What Makes a Binder Fit PilT: Questions and Answers from One Design Series

The surface the binder covers on its target, the PilT protein domain protein from Nostocales, is largely nonpolar. A short strand offers its backbone for pairing, helices flank it, and a few charged and aromatic residues break up the greasy ground. The sequence shown may be one domain of the protein.

Target sequence: MRISDALVGVSRLFLDTAPVIYFVERHPQFVDLVDPIFELLSTDITPVASGITLSECLVGAMALGLVDLEQAFVDVLQPEQVILVDINAAIAREAARIRVHYKLQLLDALQVAVA

The binder is a 67-residue minibinder with one strand and two helices.

Starting design: NDVYVMLALPNLSKYEGLSKKEMRKKIIERFEKILEAFIDANGNPSEQAIQAMKSLFEMYLEAFDAQ

Predicted structure:
């Protein structure tokens, strides 16, 4: 199945951290999966993400002092290209409910609540 | 209409130290929980959105298994 077939009719796509990391860092195992996805985000599908997506992407690059990698993550998640959703108190309360009910890690629950 | 999909692919670095079999089990369990939570949070999204999430995850699993 091609990525374009899987995303037929999709208008908005929420990006968690891993797809962005795989795309920017050119992960040898998953880059062939995520490259077509990011092609569609440049034309047909509106990307959405959160401050958690940005922060989790940046942590590794910052810890290693990899300034060019850090800038690449900033560039991919720029507001001109991606709708960045702020995490407010309502989202935080929903994430707590999700974590308790579904037993997800808190960061995963926060991302579901943002979505 | 507005078909909104969450691209919930796992970050394998969070599973360092586990066998491939255990990683596979955990990423499937995580995806199932995320899908259920997404459906609950979004007021029963369309079957198209749910199928897209499942299809993307299945393609991820194929890439995971190939390594």

Binder residues 3 to 7 run along target strand residues R12 to F14, sharing backbone hydrogen bonds. The binder's first helix lies over target Y102 to L104 and V112 to A115, and its second helix covers target M1 to L7, F30 and L33. All structures and outcomes here are computed; no binding has been measured, so whether any of these designs truly binds is unknown. Each trial is compared with the current lead, which at first is the starting design.

1. In trial 1, what do two charge-preserving swaps do together: D to E at position 2, in the N-terminal loop, and K to R at position 33, on the first helix? Predicted affinity is essentially unchanged, so neither is carried forward. D2 has a hydrogen bond to target S11 and a salt bridge with target R12; E2 keeps only the salt bridge. R33, like K33, hydrogen-bonds to the backbone of target K103 and touches target L104. Keeping both charges probably explains the small effect.

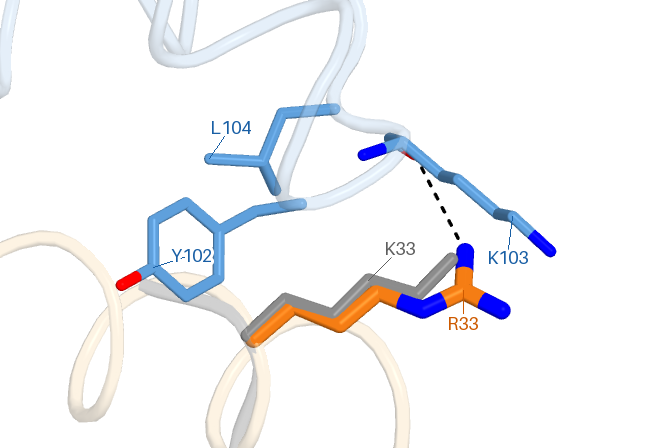
K to R at position 33, with the old side chain in gray, the new one in orange and target residues Y102, K103 and L104 in blue. These views use one predicted model apiece and draw its polar contacts as dashes; the description keeps to bonds found in a majority of the models.

2. In trial 2, how does the complex respond to D to E at position 40, on the first helix, and Y to F at position 60, on the second? The new design comes out ahead in the prediction and becomes the current lead with both swaps. D40 hydrogen-bonds to target Y102; E40 keeps that and adds a salt bridge with target R97. F60 still rests against target F30 and L33 and now also reaches Y22. The longer acid and the less polar ring may both help, but the pair is untested separately.

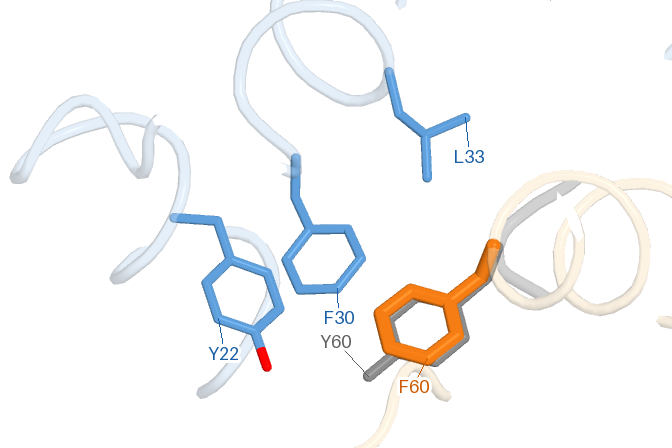
Y to F at position 60, with target residues Y22, F30 and L33.

3. In trial 3, what follows from D to L at position 2, L to V at position 9, in the loop after the strand, and A to F at position 52, on the second helix? The trio is inferior by the score, and the current lead stands. L2 gives up the side chain's salt bridge with target R12, leaving backbone hydrogen bonds to S11 and R12. V9 touches target P19 and Y22, while F52 gains I3, L7 and L13. Losing the acid opposite an arginine is a likely cost, though three swaps share the result.

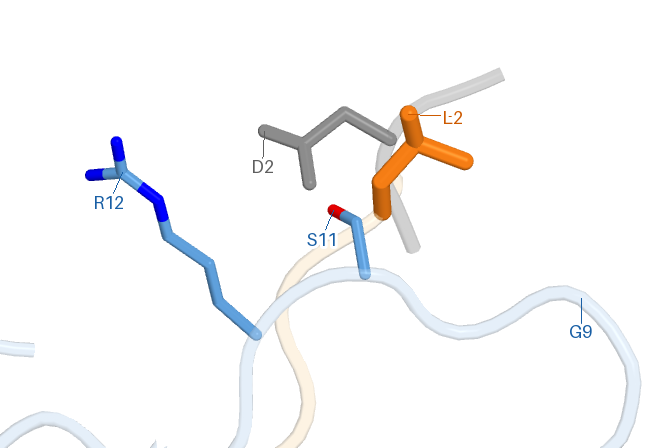
D to L at position 2, with target residues G9, S11 and R12.

4. In trial 4, does Q to E at position 51, on the second helix, matter? It is predicted to bind more weakly, so Q51 stays. Neither side chain has a lasting contact with the target, and no other contact changes. The interface therefore does not explain the drop; the added negative charge may act at longer range or within the binder.

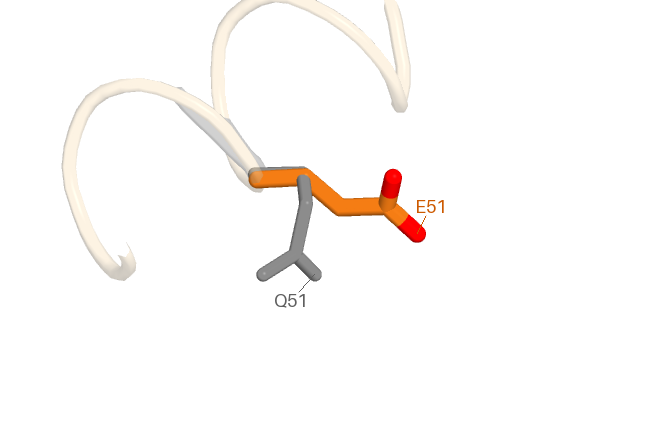
Q to E at position 51, where no target residue is close enough to be drawn.

5. In trial 5, what if K becomes L at position 14, in the loop before the first helix? The prediction hardly shifts, and K14 is kept. K14 forms a salt bridge with target E56, whereas L14 has no stable partner. This salt bridge probably contributes little, perhaps because it is exposed to water.

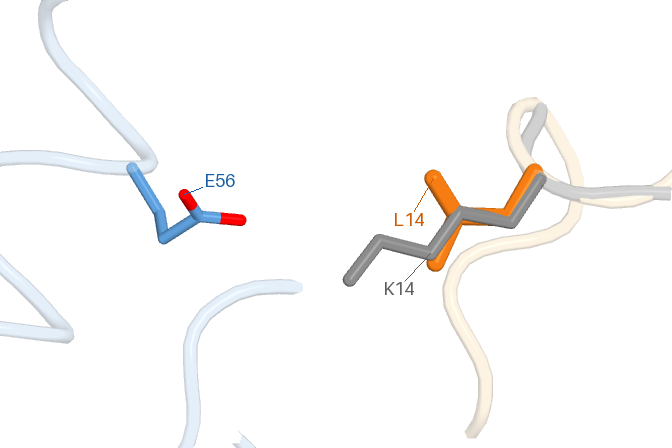
K to L at position 14, with target residue E56.

6. In trial 6, how do L to F at position 12, in the same loop, and L to D at position 56, on the second helix, fare together? They are predicted to destabilize the complex strongly, and neither is kept. F12 retains its backbone hydrogen bond to target Y22 and its contact with F30. At 56, L touches target L7, while D touches I3. An acid set among nonpolar residues is the likelier problem, but the pair is not separated.

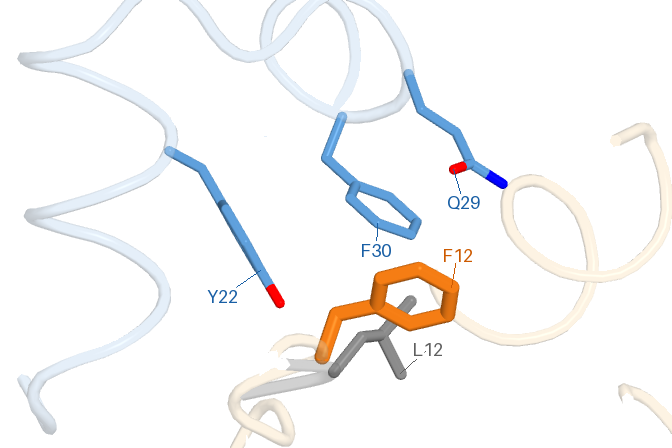
L to F at position 12, with target residues Y22, Q29 and F30.

7. In trial 7, what does M to P at position 59, within the second helix, do? Predicted affinity decreases, and M59 remains. P59 still meets target I3 and L33 but loses R2, and nearby the backbone hydrogen bond from F64 to target Q29 disappears. S55 gains A6 and L56 gains I3, without making up the difference. Proline is shorter than methionine and usually sits poorly inside a helix, which may be the reason.

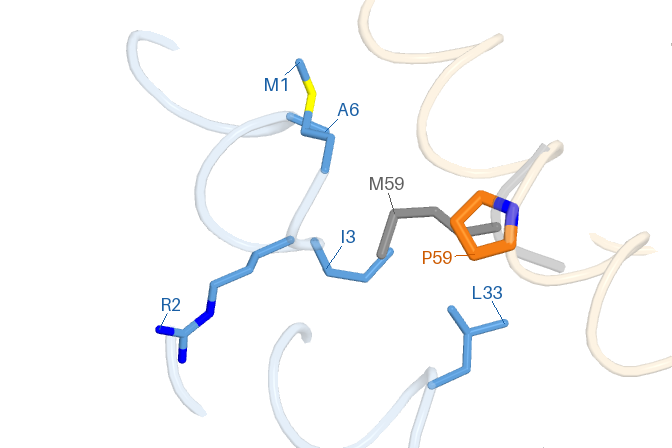
M to P at position 59, with target residues M1, R2, I3, A6 and L33.

8. In trial 8, what comes of L to R at position 12, L to F at position 56 and F to E at position 64, near the end of the second helix? The design falls far behind in the prediction, and the current lead holds. F56 actually touches more of the target: I3, A6, L7 and I37. R12 and E64 keep their backbone hydrogen bonds, to target Y22 and Q29 respectively, and both still touch F30. Placing charged side chains against that aromatic ring is a plausible cost, though blame cannot be divided among the three.

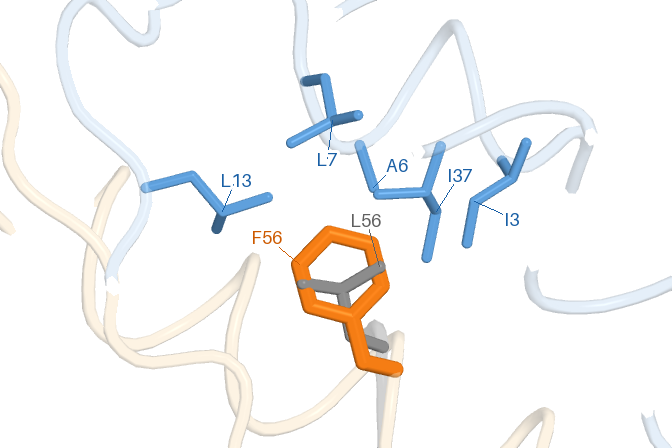
L to F at position 56, with target residues I3, A6, L7, L13 and I37.

9. In trial 9, can K replace P at position 10, in the loop after the strand? By the score the swap is far inferior, so P10 stays. The backbone hydrogen bond to target Y22 survives, and new contacts even appear: N11 with A18, Q48 with G9, and S55 with A6. The contacts do not account for so large a loss.

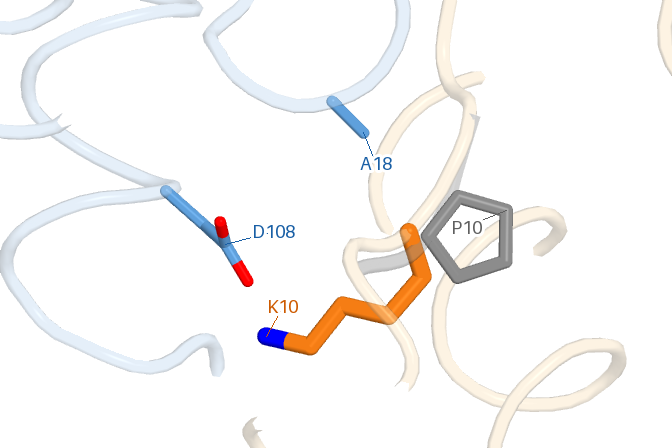
P to K at position 10, with target residues A18 and D108.

10. In trial 10, what if the ring at position 60 grows, F to W? This is predicted to bind more weakly, and F60 is retained. W60 keeps target F30 and L33 but loses Y22, and the backbone hydrogen bond from L12 to Y22 goes too. The larger ring is probably too bulky for this spot.

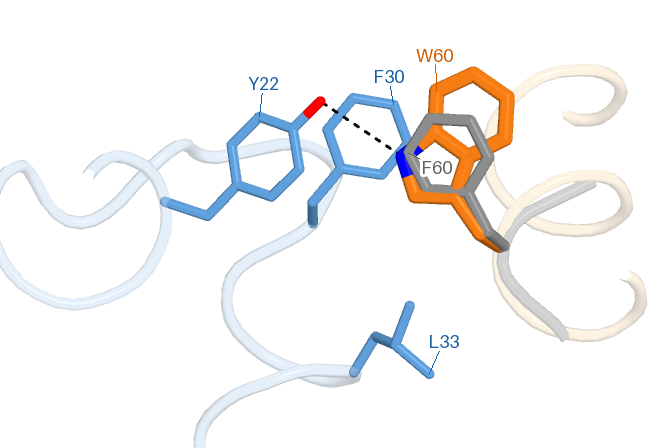
F to W at position 60, with target residues Y22, F30 and L33.

11. In trial 11, what does D to F at position 2 do on its own? Predicted affinity decreases sharply, and D2 is kept. F2 lies against target V10 and gives up both the hydrogen bond to S11 and the salt bridge with R12. V3 also loses a backbone pairing with S11 while gaining one with F14. Swapping an acid for a bulky nonpolar ring beside an arginine is the likely fault.

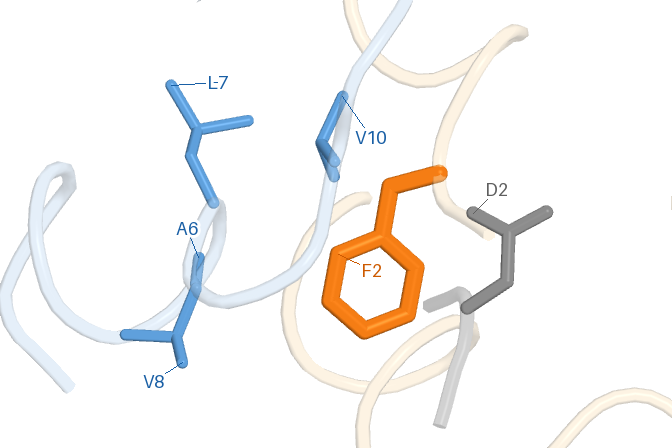
D to F at position 2, with the old binder laid onto the new pose and target residues A6, L7, V8 and V10.

12. In trial 12, what is the joint effect of S to K at position 13, in the loop, A to K at position 41, near the end of the first helix, and A to P at position 63, late in the second? The trio is predicted to stabilize the complex, and all three swaps enter the current lead. K13 has no firm contact, as S13 had none. A41 only grazes the target, whereas K41 hydrogen-bonds to the backbone of target A113 and A115. P63 exchanges F30 for Q29, and F64 loses its backbone hydrogen bond to Q29. K41's new polar contacts are the clearest gain, but no single swap can claim the credit.

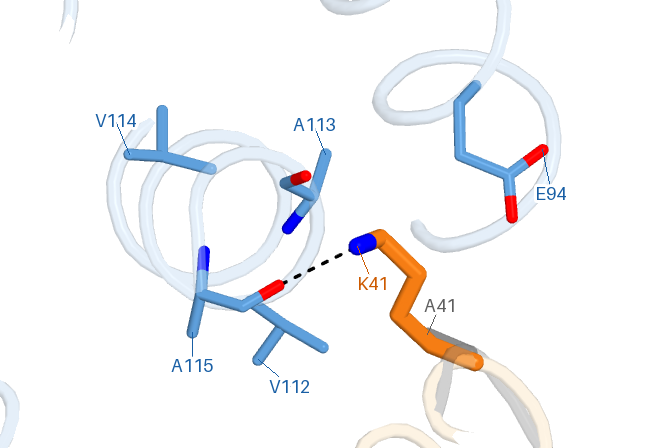
A to K at position 41, with target residues E94, V112, A113, V114 and A115.

13. In trial 13, how do D to S at position 2, Y to W at position 4, on the strand, and E to D at position 36, on the first helix, perform together? They come out behind in the prediction, and none is adopted. S2 has no charge to offer target R12 and only brushes S11. Y4 lies against R12, F14, V48 and A115, but W4 keeps R12 alone. D36 still touches Y102. The lost charge and lost strand contacts both look costly, yet the trial cannot weigh them apart.

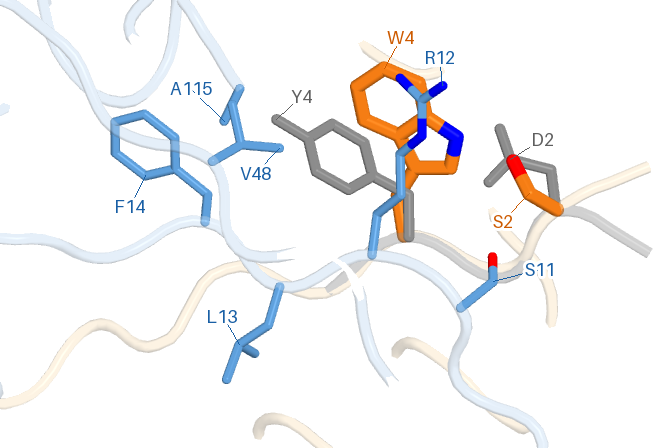
Y to W at position 4 and D to S at position 2, with target residues S11, R12, L13, F14, V48 and A115.

14. In trial 14, what does E to D at position 36 do alone? The score is nearly level with the current lead, which stays as it is. D36 touches target Y102 just as E36 does, and the charge is the same, which probably explains the tie. The drop in trial 13 therefore more likely comes from position 2, position 4 or both.

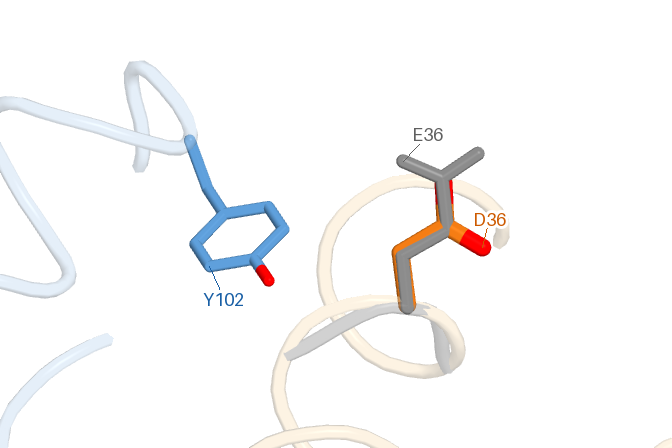
E to D at position 36, with target residue Y102.

15. In trial 15, what if V is trimmed to A at position 5, in the middle of the strand? The swap is superior by the score, and A5 joins the current lead. V5 touches target V10 and L13; A5 loses both contacts but keeps the backbone hydrogen bonds with R12 and F14. The contacts do not explain the gain, though the smaller side chain may relieve crowding.

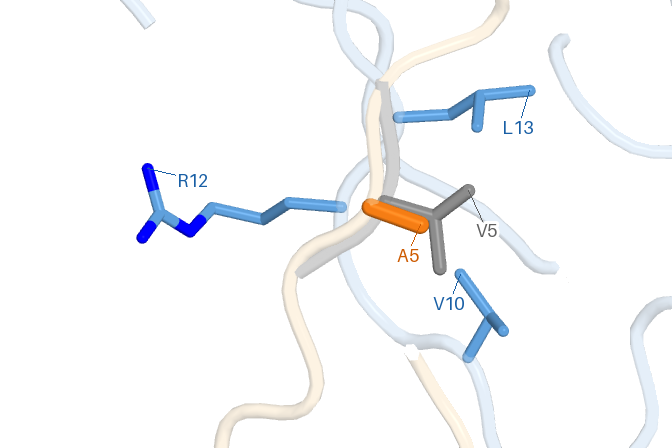
V to A at position 5, with target residues V10, R12 and L13.

16. In trial 16, what happens with L to Q at position 9, K to S at position 14 and S to R at position 55, on the second helix? Together they are predicted to bind far more weakly, and the current lead is unchanged. Q9 still touches target P19, S14 loses the salt bridge with E56, and R55 settles against M1 and A6. L12 also loses its backbone hydrogen bond to Y22. Since losing K14 costs little in trial 5, polar Q9 and charged R55 are the stronger suspects.

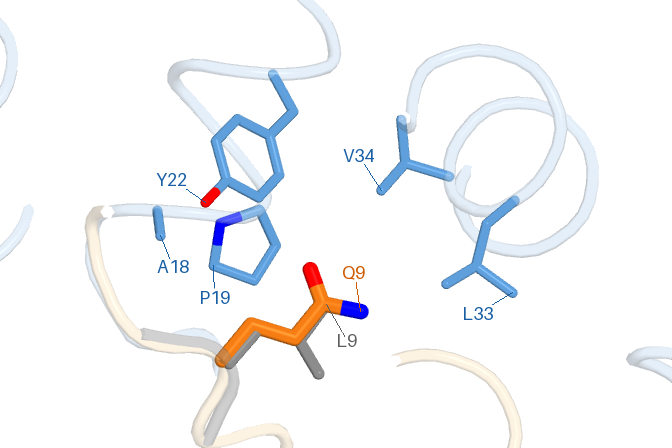
L to Q at position 9, with target residues A18, P19, Y22, L33 and V34.

17. In trial 17, does the gentler L to V at position 9 work by itself? It is predicted to destabilize the complex, so L9 stays. V9 still touches target P19, and contacts even appear elsewhere: S55 and L56 with A6, and M59 with R2. Valine is smaller and probably fills the site less well.

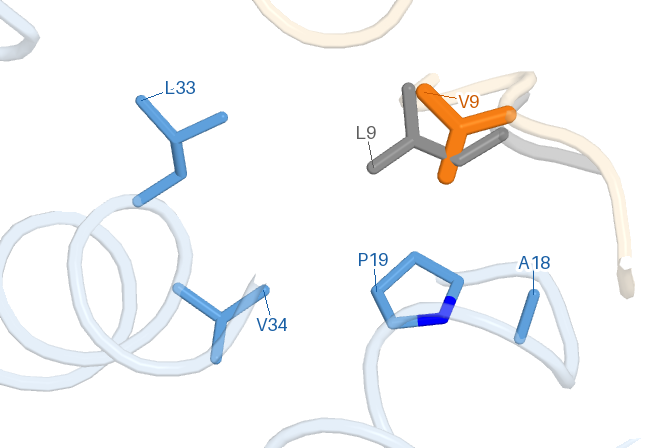
L to V at position 9, with target residues A18, P19, L33 and V34.

18. In trial 18, what does N to A at position 11, in the same loop, change? Predicted affinity decreases, and N11 is kept. N11 lightly touches target A18, I21 and Y22; A11 loses I21. The salt bridge from K14 to E56 also goes, but trial 5 suggests that this matters little. Loss of size and polarity may contribute.

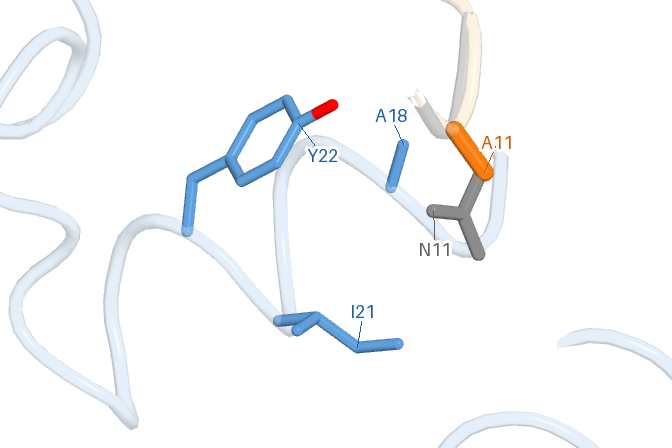
N to A at position 11, with target residues A18, I21 and Y22.

The overall best is the design set in trial 15. It carries K13, E40, K41, F60, P63 and A5, and by the score it is far superior to the starting design.

Final design: NDVYAMLALPNLKKYEGLSKKEMRKKIIERFEKILEAFIEKNGNPSEQAIQAMKSLFEMFLEPFDAQ

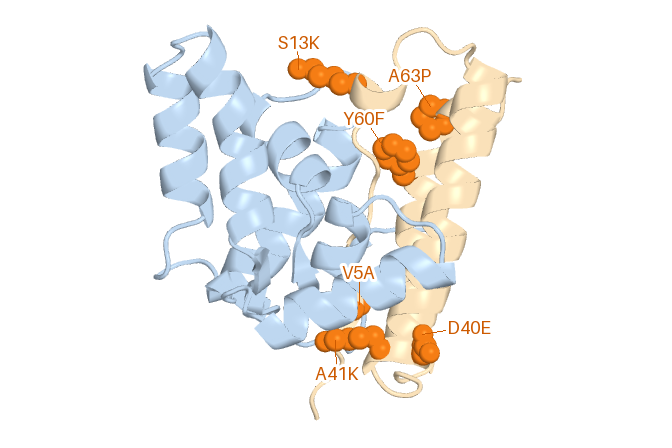
The whole final complex, with the target in pale blue, the binder in pale orange and the side chains that differ from the start as orange spheres.

What, then, does this target want from a binder? The predictions favor a strand paired by its backbone with target R12 to F14, with a small side chain at position 5 and probably Y at 4. Position 2 should carry an acid facing R12: E does about as well as D in a paired trial, F alone is much worse, and L and S appear only in losing groups. In the next loop, L at 9, P at 10 and N at 11 each do better than the single replacements tried.

On the first helix, an acid at 36 suits Y102, and either length will do. E at 40 and K at 41 look favorable, reaching R97 and the backbone near A113, but both arrive in groups. On the second helix, position 60 favors F over the larger W, and probably over Y. M is preferred to P at 59, although P at 63 belongs to a winning group. L at 12 and 56 is best left alone, since every group that changes them falls far behind.

The main things to avoid are losing the acid at 2, shrinking L9 and, more tentatively, placing charge against the nonpolar surface near I3, L7 and F30. Contact counting is not enough: K14's salt bridge appears dispensable, while Q51, which touches nothing on the target, still appears to matter.